Interviewer: What is the target, and where is the site?

Designer: It is a bacterial (2Fe-2S)-binding protein, or possibly one domain of it. The site is a short helix with charged and hydrophobic side chains, plus neighboring loops. All structures and binding outcomes here are computed predictions, not assay measurements.

Interviewer: The target sequence is: MPKIEAETANGTVAFEAPKGNKLVLAIEDAGIDILHRCGGNARCTTCRVEILAGDPGEMGELERDRLAMESELADNVRLSCQIHINDDLKVRVINQASVRGMDAGPRPLED

The starting binder, an antibody Fv, is: VH: EVKLQQSGAELVMPGASVKMSCKASGYTDNYYQMHWVKQRPGQGLEWIGAIILFTGYTSYNQKFKGKATLTVDESSSTAYMQLSSLTSEDSAVYYCARRYYGLNYWGQGTTLTVSS VL: DIVMTQSQKFMSTSVGDRVSVTCKASQNVGSFLAWYQQKPGQSPKALIYSASKRSSGVPDRFTGSGSGTDFTLTISNVQSEDLAKYFCQQSKKMPVTFGGGTKLEIK

The predicted pose of the binder on its target:
Amino acid sequence: MPKIEAETANGTVAFEAPKGNKLVLAIEDAGIDILHRCGGNARCTTCRVEILAGDPGEMGELERDRLAMESELADNVRLSCQIHINDDLKVRVINQASVRGMDAGPRPLED
Amino acid sequence: EVKLQQSGAELVMPGASVKMSCKASGYTDNYYQMHWVKQRPGQGLEWIGAIILFTGYTSYNQKFKGKATLTVDESSSTAYMQLSSLTSEDSAVYYCARRYYGLNYWGQGTTLTVSS
Amino acid sequence: DIVMTQSQKFMSTSVGDRVSVTCKASQNVGSFLAWYQQKPGQSPKALIYSASKRSSGVPDRFTGSGSGTDFTLTISNVQSEDLAKYFCQQSKKMPVTFGGGTKLEIK
Repeated sequence: MPKIEAETANGTVAFEAPKGNKLVLAIEDAGIDILHRCGGNARCTTCRVEILAGDPGEMGELERDRLAMESELADNVRLSCQIHINDDLKVRVINQASVRGMDAGPRPLED
Repeated sequence: EVKLQQSGAELVMPGASVKMSCKASGYTDNYYQMHWVKQRPGQGLEWIGAIILFTGYTSYNQKFKGKATLTVDESSSTAYMQLSSLTSEDSAVYYCARRYYGLNYWGQGTTLTVSS
Repeated sequence: DIVMTQSQKFMSTSVGDRVSVTCKASQNVGSFLAWYQQKPGQSPKALIYSASKRSSGVPDRFTGSGSGTDFTLTISNVQSEDLAKYFCQQSKKMPVTFGGGTKLEIK
């Protein structure tokens, strides 16, 4: 099983997730309150993560289109709802419901 | 099927402002990006900016900041572009276009003529 | 800004021919490249996205190729209705930028 290490506002959380799972769901199922305000459809950036290590896979057209509207995001930012886990990853969770003081949003659909 | 219907041609005086519309129909949700593109006669296409219909989030070409203002009315699925302080260089056809795997749906265009 | 250059402003061909329209980006845009067709008096129409994928309803005689900085739109078996101006467009980095266009004339 791929091993995920996620830096959060409350410290680093390590967990395992099945190959092929959406990263945003794996993070949420590990008990991390990552935001996903649009429901995981590449329409917002609240589910964004920084990729610190590992290969998140190639960026699709919808993810590129949404991130391209943002002029100030770091080069290693991805939308976790658009990443299917293939191997070990280290990420930083950028937006958490507890930190932002808002509901996380609709649970993203599984594939 | 997605359709984009733009407002009619405008003839205006220099220094005026104009607000044109782009009404979307056939959408299944309002999260798609609406882009605005300028085309002067015999010239190429120039990107003005984009807006996400549901959230109102905008991104502008720096060249058009202060000239163009993009807004939405979510309840009517209508995007708007206001052009201010008009000059003859603003005379063009203006398109709205939805971005979903490229700019895959285009309105019919709104012709703006700024009399000099 | 990323400059998109279409060095061929005009091209002339005959029905049944094969033509190639080229587009060069000033920076690597990966596969985030699209092609549009604009017939006289009409709005642009999408042909190709992601460098090589045809938009819905586009005939298979239109093909896109290339990646990075050098891109080609190929029209095989040219038809009389292909009289149009063809634009490339990058979406890797804002602002979105278009090539100057290539006008295809049919004899």

How do they meet?

Designer: H: and L: mark the binder's heavy and light chains, and unprefixed residues are the target's. Numbering is sequential along each chain, not by an antibody scheme. In the starting model, H:D29 forms a salt bridge with R43 and H:R99 with D65, while CDR-H2 and CDR-L3 gather around M69.

Interviewer: Is H:I51V + H:Y100I deleterious to binding of the target?

Designer: Yes, it is predicted to be deleterious, so the start remains the incumbent, our best design so far. H:I51 in CDR-H2 only grazes M69, whereas H:Y100 in CDR-H3 rests against L62. Isoleucine may cover that leucine less well than a broad ring, but the mutant has no reliable placement, and either swap could be responsible.

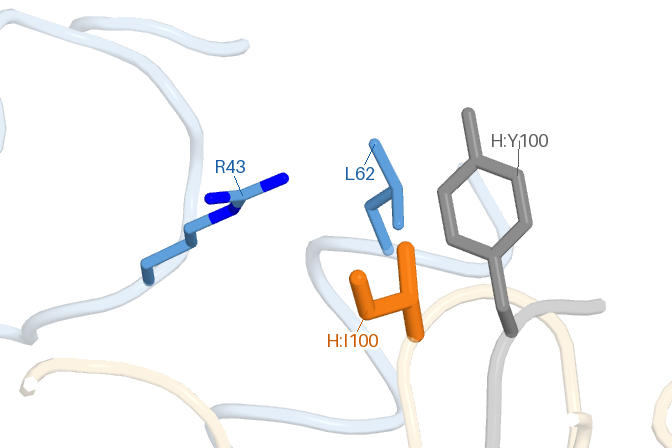
H:Y100I is shown with the old side chain in gray, the new one in orange, and target residues R43 and L62 in blue. These views use one predicted model apiece and draw its polar contacts as dashes; the discussion ignores those that don't recur across predictions.

Interviewer: Might the H:R99S + L:S91K mutant be expected to bind more poorly?

Designer: Yes, poorer binding is expected. H:R99 in CDR-H3 lies along D65 and pairs with its charge, which serine cannot do. In CDR-L3, lysine replaces a small residue that skims E61, R64, D65 and A68. Lost attraction and crowding are both plausible, though the new contacts are uncertain.

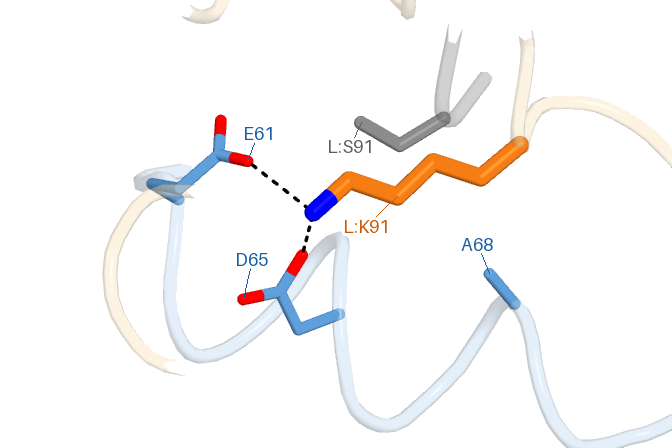
L:S91K is shown with target residues E61, D65 and A68.

Interviewer: What happens to binding in the H:Y100D + L:S91D mutant?

Designer: The prediction is that it goes down. No dependable pose emerges, but the ring that meets L62 is gone, and two new carboxylates might be repelled by E61 and D65.

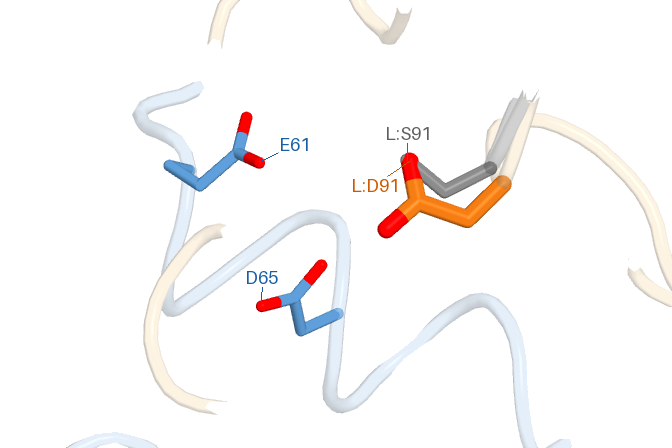
L:S91D is laid onto the incumbent's pose, with target residues E61 and D65.

Interviewer: Would H:F54D + L:M94N disrupt binding?

Designer: No, it greatly enhances predicted binding, and this mutant becomes the incumbent. H:F54 in CDR-H2 has no consistent partner, whereas aspartate forms a salt bridge with R43. In CDR-L3, L:M94 leans on A68 and M69; asparagine gives up M69 but stays against A68 and hydrogen-bonds to its backbone. L:S50 also gains a backbone hydrogen bond to E61. Both swaps add well-matched polar contacts, so neither can take sole credit.

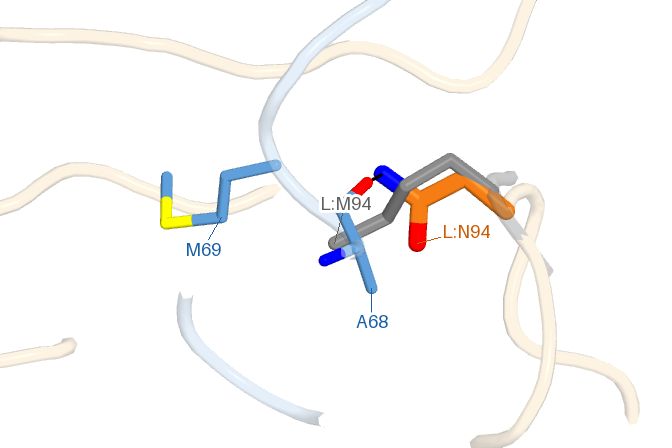
L:M94N is shown with target residues A68 and M69.

Interviewer: Is H:Y57R + L:S91W worse at binding than the incumbent?

Designer: Yes, it is computed to be far worse. H:Y57 in CDR-H2 lies against M69 and E70 and hydrogen-bonds to the latter. The mutant cannot be placed with confidence, so arginine's role is unclear, but tryptophan may be too bulky for the serine's spot beside the helix.

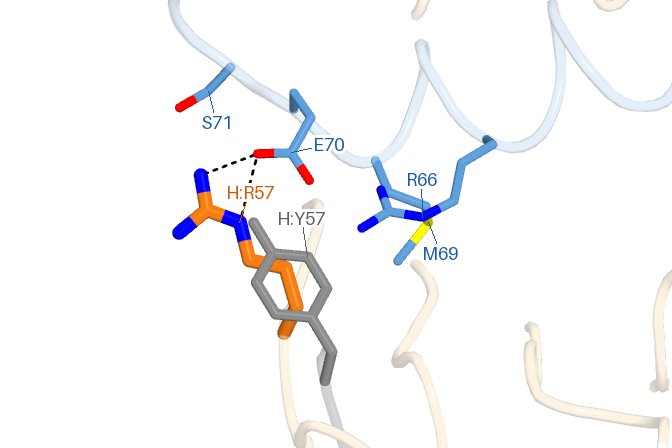
H:Y57R is shown with target residues R66, M69, E70 and S71.

Interviewer: After H:S59A, does the binder hold the target more or less avidly?

Designer: Much less avidly, the model suggests. This CDR-H2 position contacts M69 as either serine or alanine. Elsewhere, the backbone hydrogen bond from L:K92 to R64 disappears. Removing the hydroxyl may shift how the Fv sits, but the local contacts do not explain so large a drop.

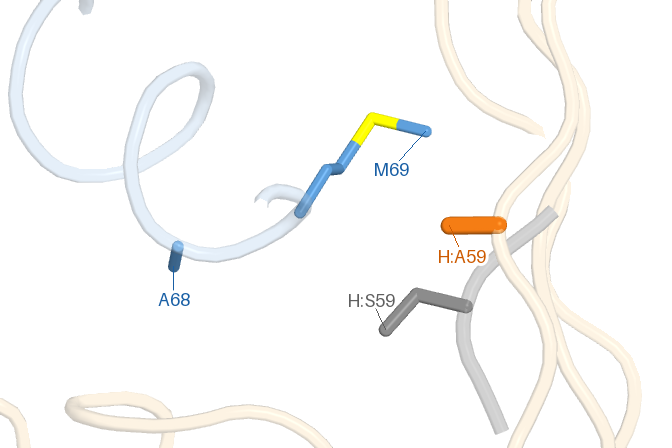
H:S59A is shown with target residues A68 and M69.

Interviewer: Is H:R99M + L:N94T deleterious to binding?

Designer: Yes, severely so in the prediction, with no trustworthy pose. Methionine cannot keep arginine's salt bridge with D65, and the shorter, branched threonine may miss the A68 backbone that asparagine reaches. Their effects cannot be separated here.

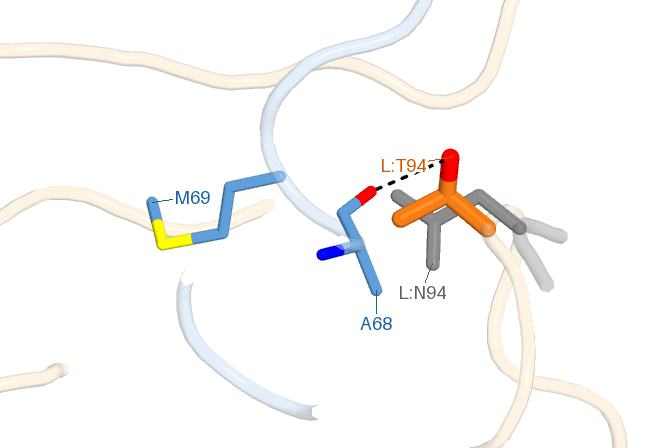
L:N94T is shown with target residues A68 and M69.

Interviewer: Might H:D54E + H:Y57G be expected to bind more poorly?

Designer: No, it is expected to bind better, and both swaps carry forward. Glutamate keeps the salt bridge with R43. Glycine gives up the tyrosine's contacts with E70 and only brushes M69, but H:A50 now settles against that methionine. The longer acid may reach R43 more comfortably, or removing the ring may let the heavy chain sit closer.

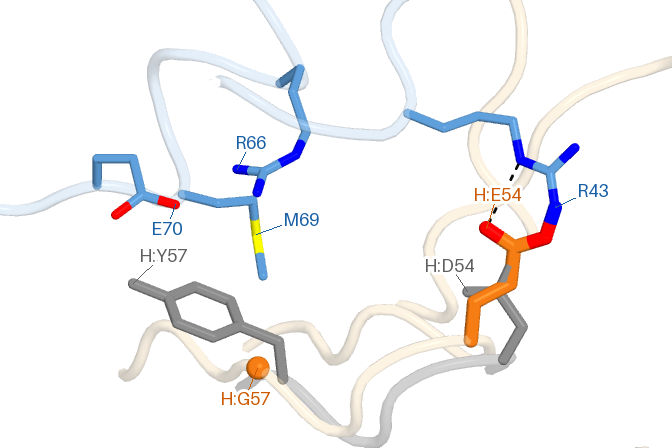
H:Y57G and H:D54E are shown with target residues R43, R66, M69 and E70.

Interviewer: What happens to binding with H:Y31D + L:S91R?

Designer: Modelled binding falls sharply. In the incumbent, H:Y31 in CDR-H1 lies against N41 and R43 and hydrogen-bonds to N41; aspartate finds no lasting contact. L:R91 gains a salt bridge with E61 and H:Y32 meets R43, but H:Q33 loses its packing against D65, and H:Y100 against L62. A new salt bridge apparently cannot repay the loss of fit.

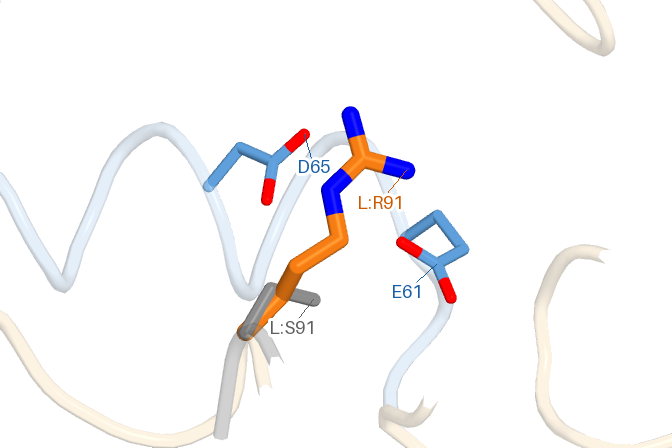
L:S91R is shown with target residues E61 and D65.

Interviewer: Would H:R99L disrupt binding?

Designer: Yes, predicted binding is badly disrupted. Leucine still touches D65 but cannot form the salt bridge. H:Q33 also loses its packing there, while H:Y32 gains contact with R43. This lone swap suggests that the position needs positive charge as well as bulk, consistent with the serine and methionine mutants.

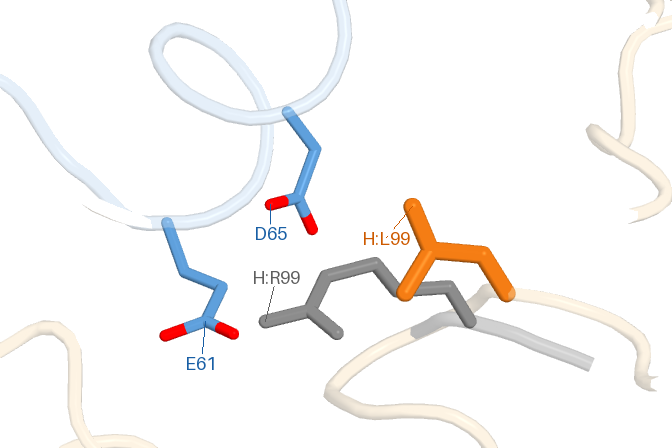
H:R99L is shown with target residues E61 and D65.

Interviewer: Is L:S31G + L:N94D worse at binding than the incumbent?

Designer: Yes, far worse by prediction, and its placement is unresolved. L:S31 in CDR-L1 has only a glancing contact with E61, though glycine could loosen the loop. Aspartate has asparagine's shape but no side-chain hydrogen-bond donor, so it probably suits the backbone carbonyl of A68 poorly.

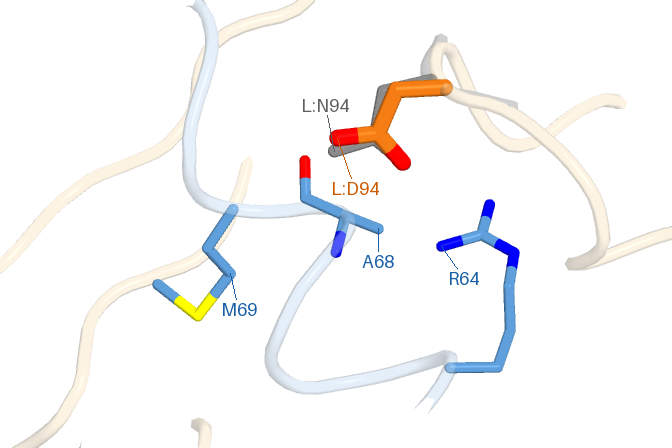
L:N94D is shown with target residues R64, A68 and M69.

Interviewer: After H:I52F + H:E54Q, is binding more or less avid?

Designer: Far less avid, according to the model. H:I52 in CDR-H2 nestles against R66 and M69, where phenylalanine may not fit, and glutamine removes the charge that pairs with R43. Without a credible pose, both remain inferences.

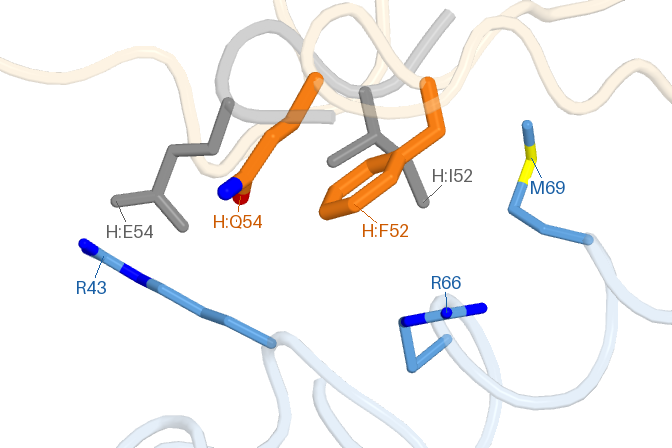
H:I52F and H:E54Q are shown with target residues R43, R66 and M69.

Interviewer: Is H:E54K + L:N94E deleterious to binding?

Designer: Yes, it is predicted to be strongly deleterious. The new geometry is uncertain, but lysine would bring a like charge toward R43, and glutamate cannot donate a hydrogen bond to the A68 backbone.

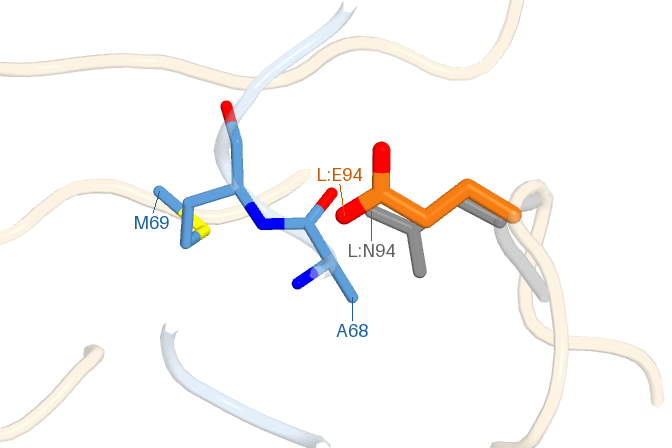
L:N94E is laid onto the incumbent's pose, with target residues A68 and M69.

Interviewer: Might L:N94H be expected to bind more poorly?

Designer: No, better binding is expected, and it becomes the incumbent. Histidine keeps both the contact with A68 and the hydrogen bond to its backbone, and adds packing against M69. It seems to combine asparagine's polar grip with the coverage of the original methionine.

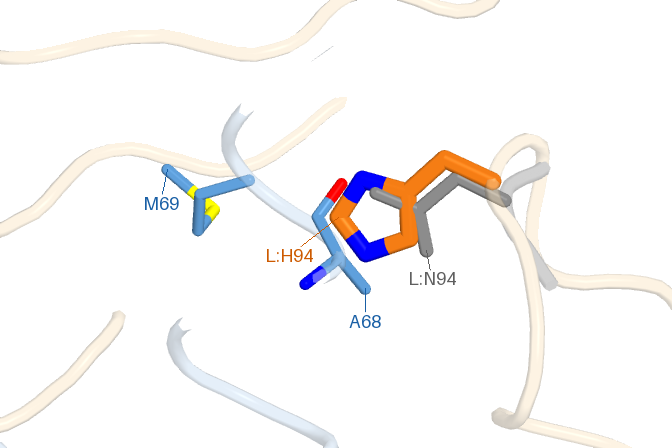
L:N94H is shown with target residues A68 and M69.

Interviewer: What happens to binding with H:G57F + L:S50K?

Designer: Computed binding goes down. Phenylalanine restores ring contacts with M69 and E70. However, L:S50 in CDR-L2 holds E61 through backbone and side-chain hydrogen bonds, whereas lysine merely skirts M59, G60 and E61. A close fit may matter more there than opposite charge, although the returning ring could also carry a cost.

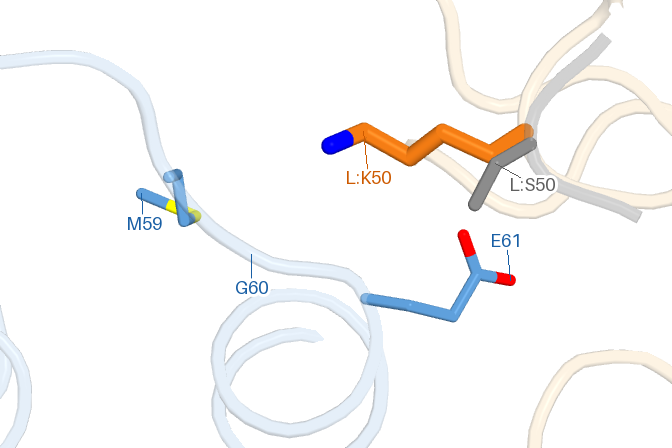
L:S50K is shown with target residues M59, G60 and E61.

Interviewer: Would H:T58S disrupt binding?

Designer: No, predicted binding looks about the same, and the incumbent stays. Either residue at this CDR-H2 position makes only marginal contact with M69, so threonine's methyl group seems to matter little.

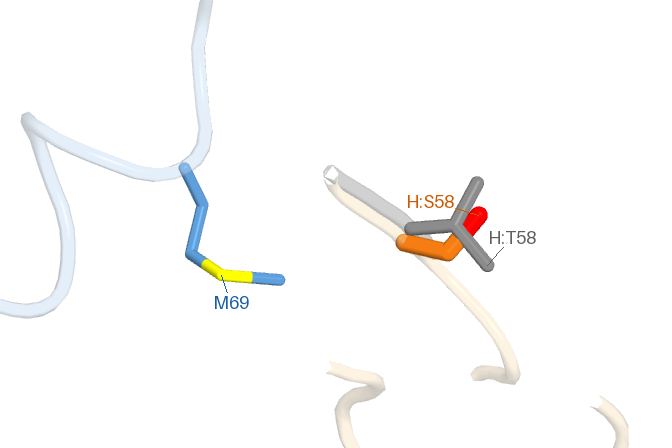
H:T58S is shown with target residue M69.

Interviewer: Which design ranks highest overall?

Designer: The one carrying H:F54E + H:Y57G + L:M94H relative to the start. Its predicted binding is far better than the start's, and its interface is modelled with confidence.

Its sequence is: VH: EVKLQQSGAELVMPGASVKMSCKASGYTDNYYQMHWVKQRPGQGLEWIGAIILETGGTSYNQKFKGKATLTVDESSSTAYMQLSSLTSEDSAVYYCARRYYGLNYWGQGTTLTVSS VL: DIVMTQSQKFMSTSVGDRVSVTCKASQNVGSFLAWYQQKPGQSPKALIYSASKRSSGVPDRFTGSGSGTDFTLTISNVQSEDLAKYFCQQSKKHPVTFGGGTKLEIK

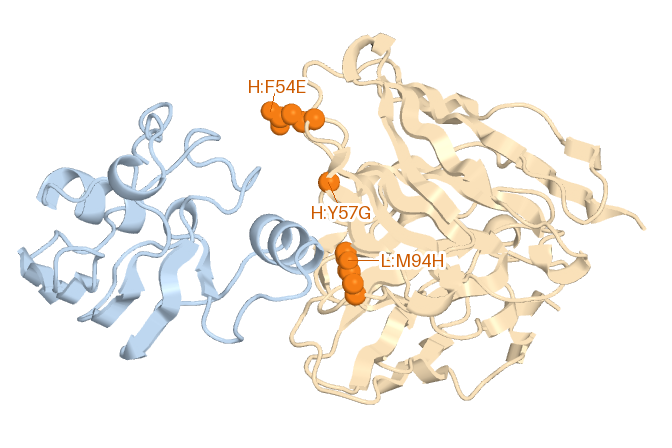
The whole final complex is shown with the target in pale blue, the binder in pale orange, and side chains that differ from the start as orange spheres.

Interviewer: What does this target want from a binder?

Designer: The predictions favor two well-placed charges: arginine at H:99 for D65, and an acid at H:54 for R43, though swaps at H:54 always come paired with another. They favor a hydrogen-bond donor at L:94 for the A68 backbone, preferably histidine, which also reaches M69, and a small serine at L:50 for E61.

Around M69, the preferred arrangement is H:Q33, H:A50, H:I52 and H:S59, with glycine at H:57. Aromatic rings cover the other end of the helix, H:Y100 and H:Y101 at L62 and L:F32 at M59, E61 and R64, while the L:K92 backbone holds R64.

The clearest things to avoid are removing the charge at H:99 and the hydroxyl at H:59. Less directly, the paired swaps argue against acids at L:94, extra bulk at H:52 or L:50, and replacing the serine at L:91 with something larger, even when that offers a salt bridge.